The binder covers a patch formed by the edge of a β-strand, the face of a neighboring helix and an exposed loop tryptophan, with a second helix at one end. This surface belongs to a bacterial serine aminopeptidase S33 domain-containing protein, possibly represented here by a single domain. All structures and effects on binding described below come from a prediction model, not from laboratory tests.

The target sequence is MTHHHVYYAHGKGTGPRGHKSKALLPIAEQAGFAVESIDFTATEDPDERVAMLLEHRPQATGRLVLVGSSMGGYVMANAADELGADGLFLLAPAIGIPGYPAYPAPTTRHQEIVHGWRDALIPPPSVVTYAERQRARLHLLDAEHDLNDHLPTLQRLFADFLQRVAG

The starting minibinder is PYLKYRANLADPDAEPDPDRRRTVFLDPATGELYEDANGNGRPDAEPIPDPSRRAFDVQVTRHPDGTITVDFNA

Backbone model:
């Protein structure tokens, strides 16, 4: 039996049960995906979190979807090829900035990024450059780094993304 | 306020060619695209004319809620 999975990686100053995971994981369940929000709070080092993710060994018999916010976006993008991800959905990903030394180039078929054009922590030009390199679909919102004021928009974009991955 | 990326701005009847990509400026508030035809590093005063936008190897959509989608797979 095919069993699709969504795994969620939270950001640095939060945990596995924050506002975004609470908003997005029910959308995945409604779309027929099993869900897990992974707890990375044992470390704030992004490359240690990549190692934790690989040790966790996320997998699916159907489509494997990796979702990450900020530092969690960096973590998921760096692990995507080793895990064989079919979908990569990144929220304000911490890529191409100081403190995050890897510049991941996953070959995942379905890649989408959501970013606020007023984000002062992760500069929008860095994310546009990354999205262009990856040929990822990029969604730009009238938002700062914290996308929690746009949860209905995130839910809509994520539901549409999952339909594309499952289809 | 402008975001820069590389796009093919060739004739809408032509195939996209990566070697012909030019810098394009996106105004995220409006979804308008601008080029830098005079090479001064700034967006031109006028946006790229409407009929030619959809011939690019990048598609930009402005949604009713103000979200801008940039599709680099177009």
């Amino acid at each position: 039996m095919t069993h699709h999975h969504v795994y969620y990686a939270h950001g640095k100053g939060t945990g596995p049960r924050g506002h975004k995971s609470k908003a997005l994981l029910p959308i995945a369940e409604q779309a027929g995906f099993a869900v897990e929000s992974i707890d990375f709070t044992a470390t704030e080092d992004p490359d240690e979190r990549v190692a934790m993710l690989l040790e966790h060994r996320p997998q699916a018999t159907g489509r494997l979807v990796l979702v990450g916010s900020s530092m969690g976006g960096y973590v998921m993008a760096n692990a995507a090829d080793e895990l064989g991800a079919d979908g990569l959905f990144l929220l304000a990903p911490a890529i191409g900035i100081p403190g995050y030394p890897a510049y991941p180039a996953p070959t995942t078929r379905h890649q989408e990024i959501v970013h606020g054009w007023r984000d002062a922590l992760i500069p929008p030009p860095s994310v546009v450059t990354y999205a262009e390199r990856q040929r990822a679909r990029l969604h730009l919102l009238d938002a700062e780094h914290d996308l929690n004021d746009h949860l209905p928009t995130l839910q809509r974009l994520f539901a549409d993304f999952l339909q594309r991955v499952a289809g | 306020p402008y975001l820069k990326y590389r796009a093919n701005l060739a004739d809408p009847d032509a195939e996209p060619d990566p070697d012909r990509r030019r810098t394009v400026f996106l105004d995220p508030a409006t979804g308008e695209l601008y080029e830098d035809a005079n090479g001064n590093g700034r967006p031109d005063a006028e946006p790229i004319p409407d009929p030619s936008r959809r011939a690019f190897d990048v598609q930009v959509t402005r949604h009713p809620d103000g979200t801008i989608t940039v599709d680099f797979n177009a």

The binder has 74 residues, so every residue numbered above 100 here is the target's. The binder's fifth strand pairs with the target strand running from Arg137 to Leu141, while Leu3 and Phe72 rest against the helix and Pro28 against Trp117. Each variant is made from, and compared with, the baseline, meaning the best design so far.

The first variant changes Val70 to Lys. The valine lies in the fifth strand, joined backbone to backbone with Leu138. This variant is predicted to engage the target far less strongly than the baseline, and the model cannot place it with any certainty. A charge among the nonpolar residues beside the paired strands is probably costly to bury.

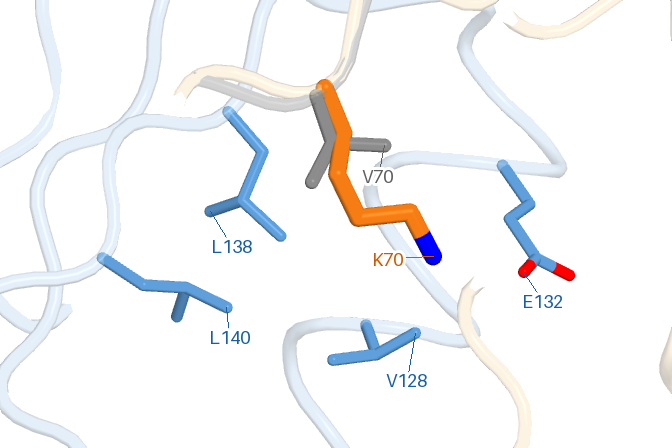
Val70 to Lys beside Val128, Glu132, Leu138 and Leu140, with the old side chain gray, the new one orange and target residues blue. Here and below, any dashes link polar atoms that lie close in one sampled model; only those that persist from model to model count as bonds in the text.

Leu3 to Asp alters a first-strand residue that nestles against Pro124, Pro125, Val128 and Leu140. Taken alone, the swap is expected to make binding less tight. The aspartate keeps no lasting contact and the binder shifts, presumably because this hydrophobic patch offers a carboxylate nothing in exchange for its water.

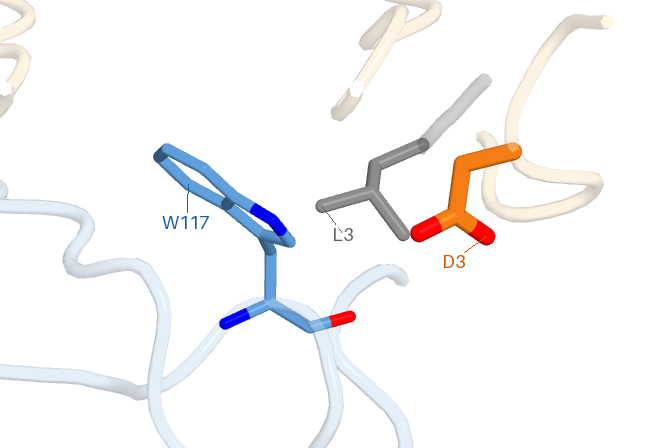
Leu3 to Asp near Trp117, with the old binder laid onto the new pose.

Ala29, a loop residue that only grazes Trp117, is next changed to Lys. Given this swap, the model expects essentially unaltered binding, and the baseline stays. The lysine does lie against the indole ring, but the added contact brings no evident benefit.

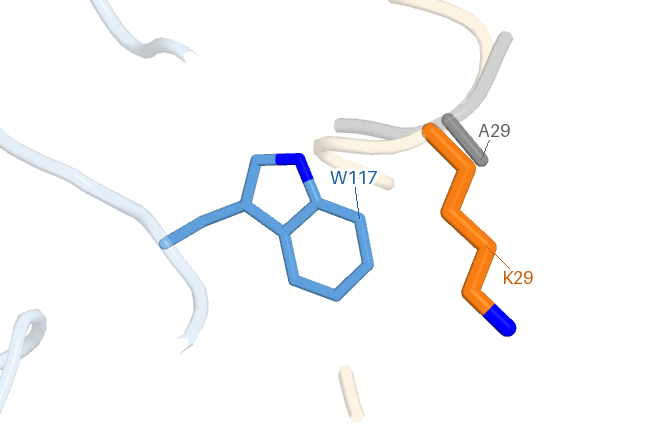
Ala29 to Lys beside Trp117.

Ala14 to Gly removes a methyl group from a loop with no persistent target contact. Judged against the baseline, the predicted hold is firmer, and Gly14 is carried forward. The glycine makes no contact either, and Leu3 slips off Leu140, so the interface does not explain the gain. Greater backbone freedom may suit the loop.

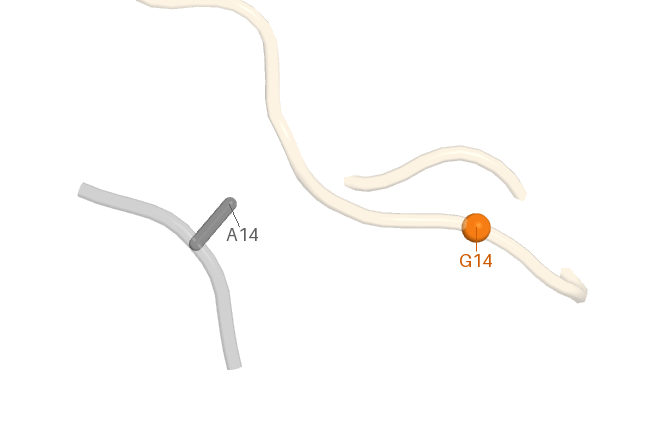
Ala14 to Gly, with the old binder laid onto the new pose and no target residue close enough to draw.

The next variant combines Val70 to Leu with Asp71 to Tyr. The valine pairs with Leu138, and the aspartate forms a salt bridge with Arg137. The prediction reads as a probable loss in affinity. Leu70 keeps the pairing and gains side-chain contact with Leu138 and Leu140, while Tyr71 touches Arg137 without the salt bridge. Leu3 leaves Pro125 and Val128, and Arg6 loses its backbone hydrogen bond to Glu132. Either swap could be responsible.

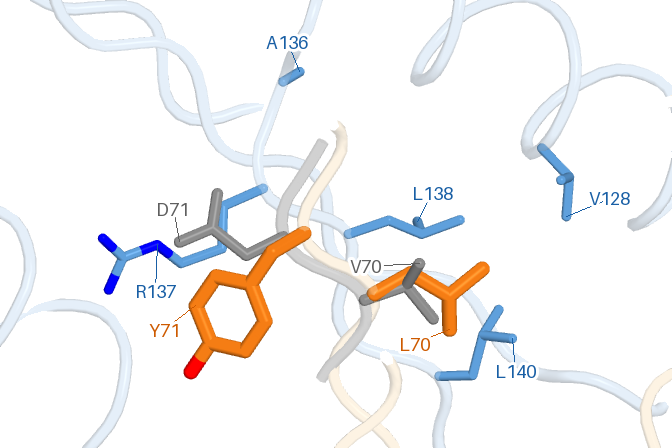
Val70 to Leu and Asp71 to Tyr among Val128, Ala136, Arg137, Leu138 and Leu140.

Asn73 to Asp adds a charge just beyond the fifth strand, where the asparagine brushes Arg135 and Ala136. The variant is predicted to engage the target less strongly. Asp73 forms no salt bridge with Arg135, and neighboring Phe72 loses a backbone hydrogen bond that the baseline makes to Ala136. The swap may therefore unsettle the end of the pairing.

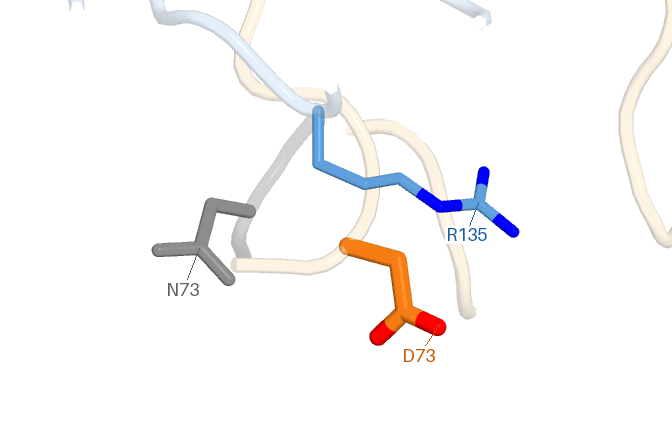
Asn73 to Asp beside Arg135.

Ala29 to Ile returns to the position at the fringe of Trp117. By the model's estimate, this variant binds less tightly than the baseline. Isoleucine reaches the ring as lysine does, so contact alone cannot account for the difference. Its β-branched shape may fit the loop less well than an unbranched side chain.

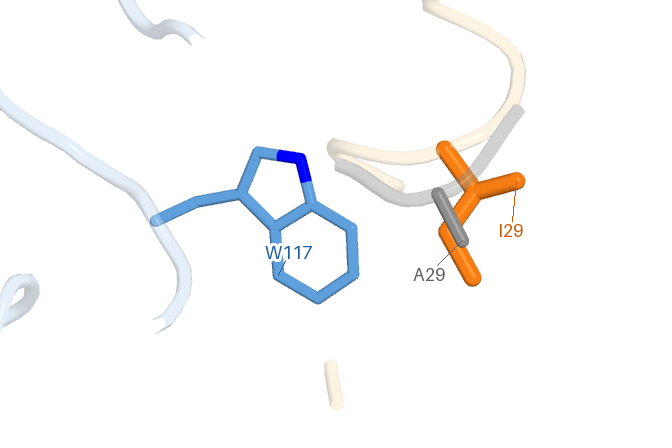
Ala29 to Ile beside Trp117.

Asp71 to Glu lengthens the salt-bridge partner of Arg137 by a methylene group. With this swap, the model expects diminished binding. The bridge survives, but Leu3 again parts from Pro125 and Val128, and Arg6 from Glu132. Both variants that replace Asp71 show these losses, suggesting that the short side chain helps seat the binder against the helix.

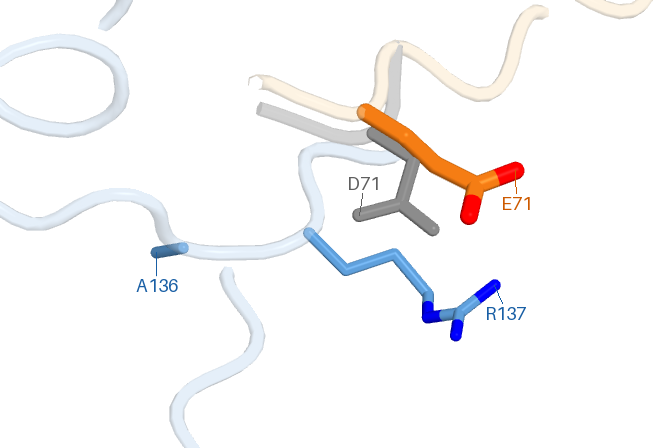
Asp71 to Glu beside Ala136 and Arg137.

Leu3 to Val is then paired with Ile68 to Thr. In this baseline the leucine touches Pro124, Pro125 and Val128, and the isoleucine pairs with the backbone of Leu140. The modelled hold is looser. Both new residues retain those contacts, yet the Arg6–Glu132 and Phe72–Ala136 hydrogen bonds disappear. This variant by itself cannot apportion the loss between the swaps.

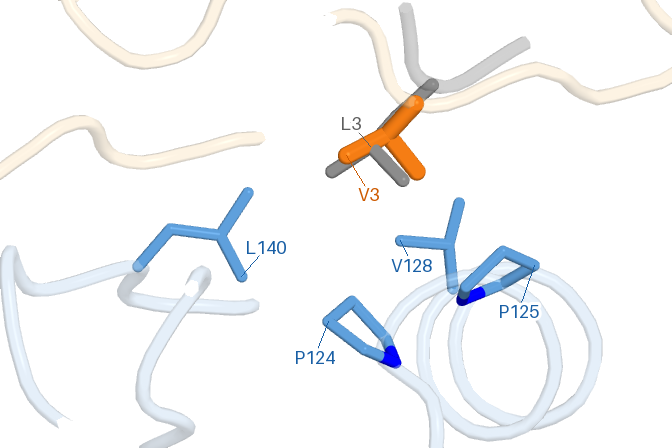
Leu3 to Val among Pro124, Pro125, Val128 and Leu140.

Leu3 to Val is also tried alone, shortening the side chain that covers the two prolines and Val128. The computed result points to a large loss in affinity. Val3 no longer reaches Pro124, and the same hydrogen bonds break. Hydrophobic character is apparently not enough without leucine's reach. The milder loss in the double variant hints that Thr68 partly compensates in that setting.

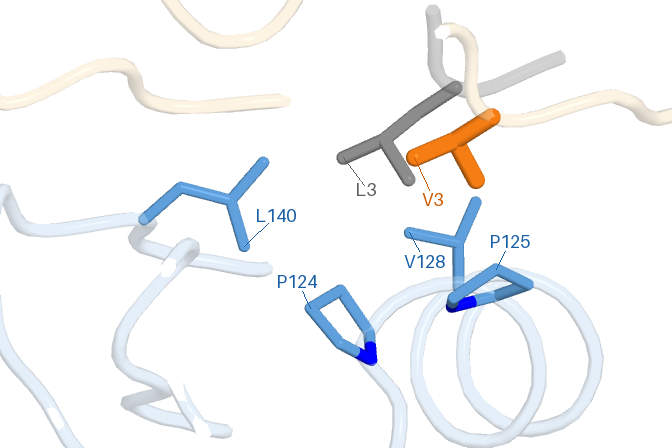
Leu3 to Val as a single swap, with Pro124, Pro125, Val128 and Leu140.

Pro28 to Gln replaces the loop residue that rests on Trp117. This variant is predicted to engage the target less strongly. Gln28 still touches the tryptophan, now joined by Leu26 and Ile68, but Arg6 loses its bond to Glu132. Proline probably contributes both a rigid loop and a compact nonpolar face for the indole.

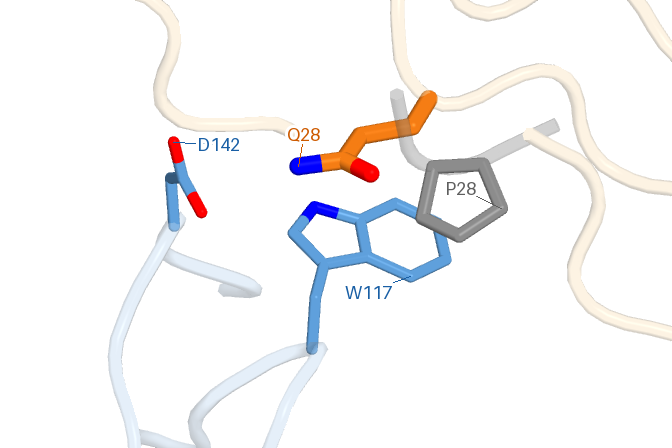
Pro28 to Gln beside Trp117 and Asp142.

Tyr5 to Phe removes the hydroxyl from a first-strand ring that lightly touches Val128 and Glu132. On its own, the swap is predicted to tighten binding, and Phe5 joins Gly14 in the baseline. The ring's contacts remain marginal, but Leu3 regains Leu140. Losing a polar group may let this hydrophobic cluster settle more closely.

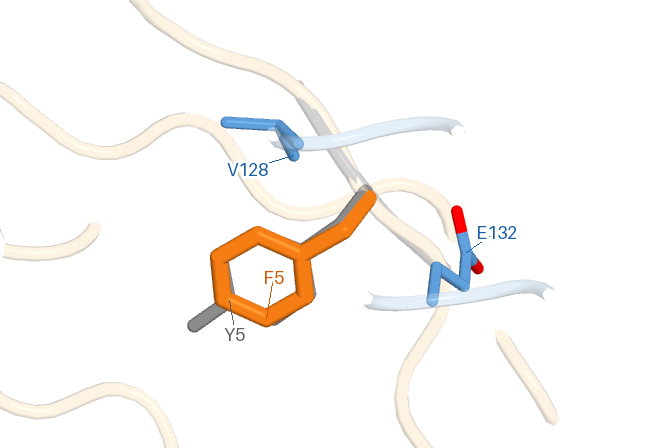
Tyr5 to Phe beside Val128 and Glu132.

Leu26 to Gln changes a second-strand residue that only skims Leu140. Here the model expects greatly diminished binding. Gln26 meets Trp117, while Pro28 and Ala29 both lose contact with it and Arg6 lets go of Glu132. Although the leucine hardly meets the target, it likely supports the loop that does.

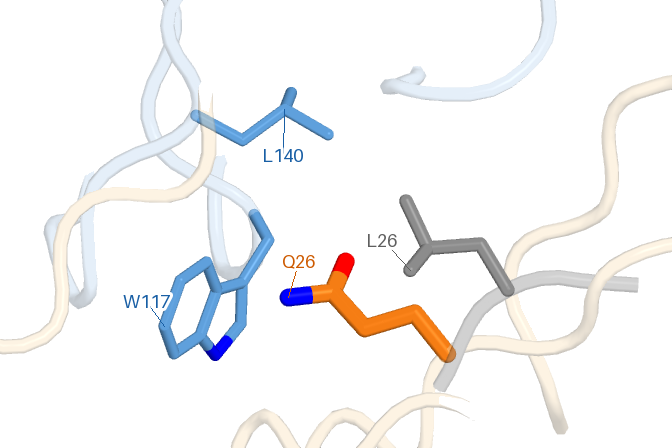
Leu26 to Gln beside Trp117 and Leu140.

Asp65 to Tyr is combined with Ile68 to Lys. The loop aspartate makes a hydrogen bond to Thr153 and a salt bridge with Arg156, and the isoleucine pairs with Leu140. Against the baseline, the predicted hold is far looser, and no reliable binding arrangement emerges. A charge next to Leu140 is a plausible cause, but its effect cannot be separated from that of the tyrosine.

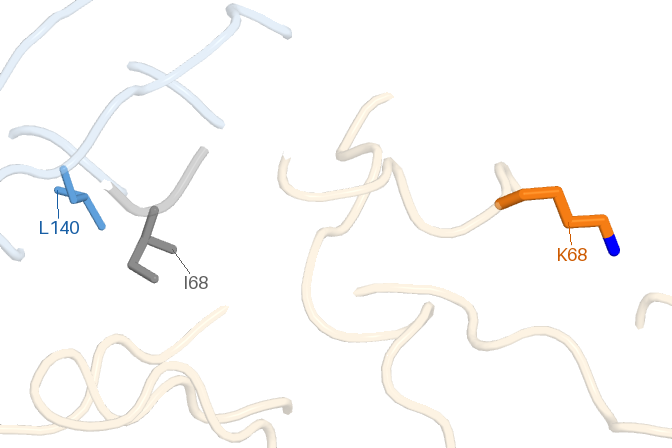
Ile68 to Lys beside Leu140, with the variant laid onto the earlier design's pose.

Ile68 to Trp puts a large aromatic residue at the position paired with Leu140. The model's reading is a steep drop in affinity. The backbone pairing persists and Trp68 reaches Trp117, but Ala29 loses its contact there. The bulky ring probably crowds a space better suited to a compact side chain.

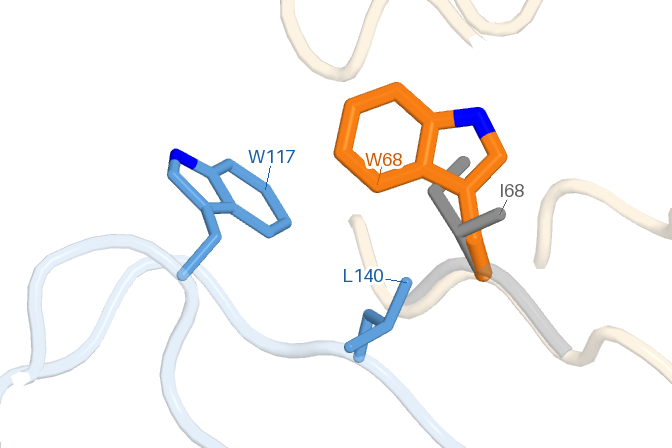
Ile68 to Trp beside Trp117 and Leu140.

Asp65 to Ser shortens and neutralizes the partner of Thr153 and Arg156. The variant is predicted to engage the target about as strongly as the baseline, which is retained. Serine keeps neither interaction, so these peripheral bonds seem to contribute little, perhaps because water competes for them.

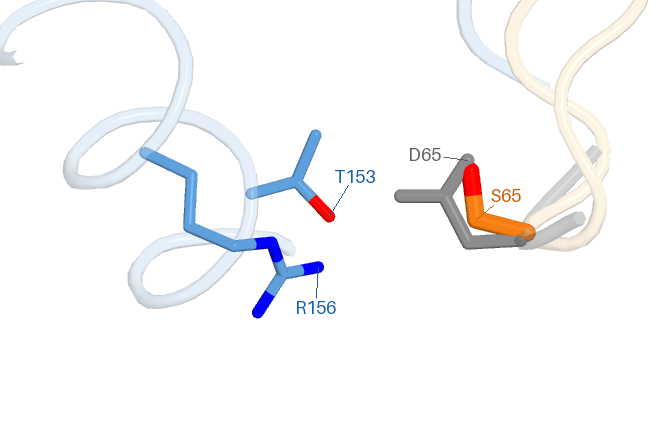
Asp65 to Ser near Thr153 and Arg156.

Pro49 to Leu is made together with Ala55 to Pro, both in loop positions without a stable target contact. Taken together, the swaps are predicted to tighten binding, and both are kept. Neither new residue settles against the target, and Asp65 loses its bond to Thr153, so the contacts offer no explanation. Moving a proline may reshape the binder's loop, though neither swap is tested separately.

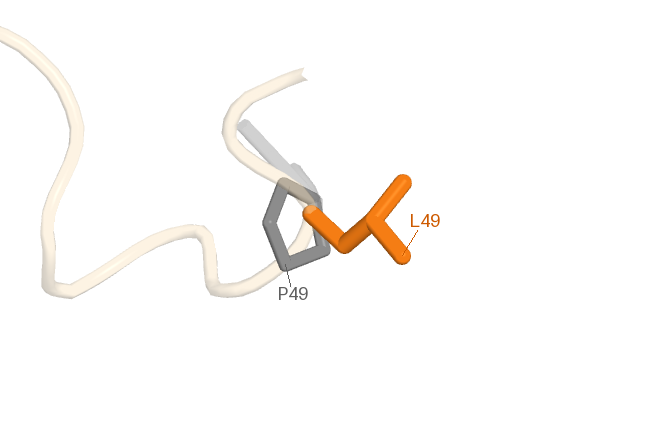
Pro49 to Leu, with no target residue close enough to draw.

This last variant is the best overall, carrying Ala14 to Gly, Tyr5 to Phe, Pro49 to Leu and Ala55 to Pro. It is predicted to bind far better than the starting design, and its interface is modelled with confidence.

Its sequence is PYLKFRANLADPDGEPDPDRRRTVFLDPATGELYEDANGNGRPDAEPILDPSRRPFDVQVTRHPDGTITVDFNA

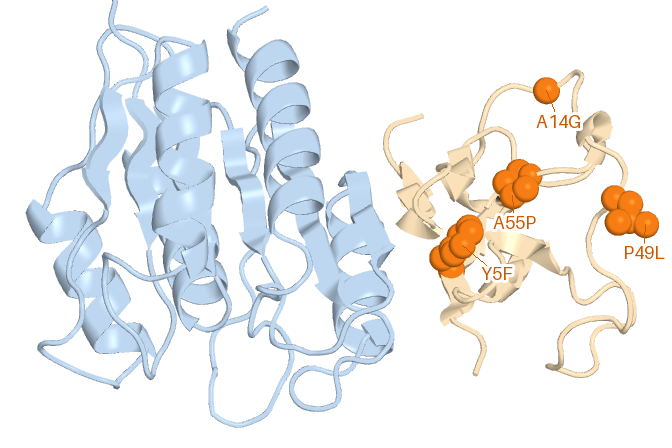
The final complex, with the target pale blue, the binder pale orange and side chains that differ from the start as orange spheres.

The predictions favor a binder that pairs a strand with the target's Leu138 and Leu140, using compact, uncharged residues such as Val70 and Ile68. Beside them, Thr69 bonds to His139, and the short Asp71 suits Arg137 better than glutamate does. Phe72 covers Ala131, Glu132 and Arg135 and extends the backbone pairing to Ala136. The patch around Pro124, Pro125 and Val128 calls for a leucine at position 3, with phenylalanine preferred to tyrosine at position 5. Trp117 is best met by Pro28, apparently supported by Leu26, while the salt bridge to Arg156 seems dispensable.

The model disfavors charge at positions 3, 70 and 73, tryptophan at 68, isoleucine at 29, and glutamine at 26 or 28. Many of the poorer variants also lose the Arg6–Glu132 bond, a possible sign of a disturbed fit. The predicted gains all come from positions at the rim of the interface or away from it, which argues for preserving the central contacts and refining the scaffold that presents them.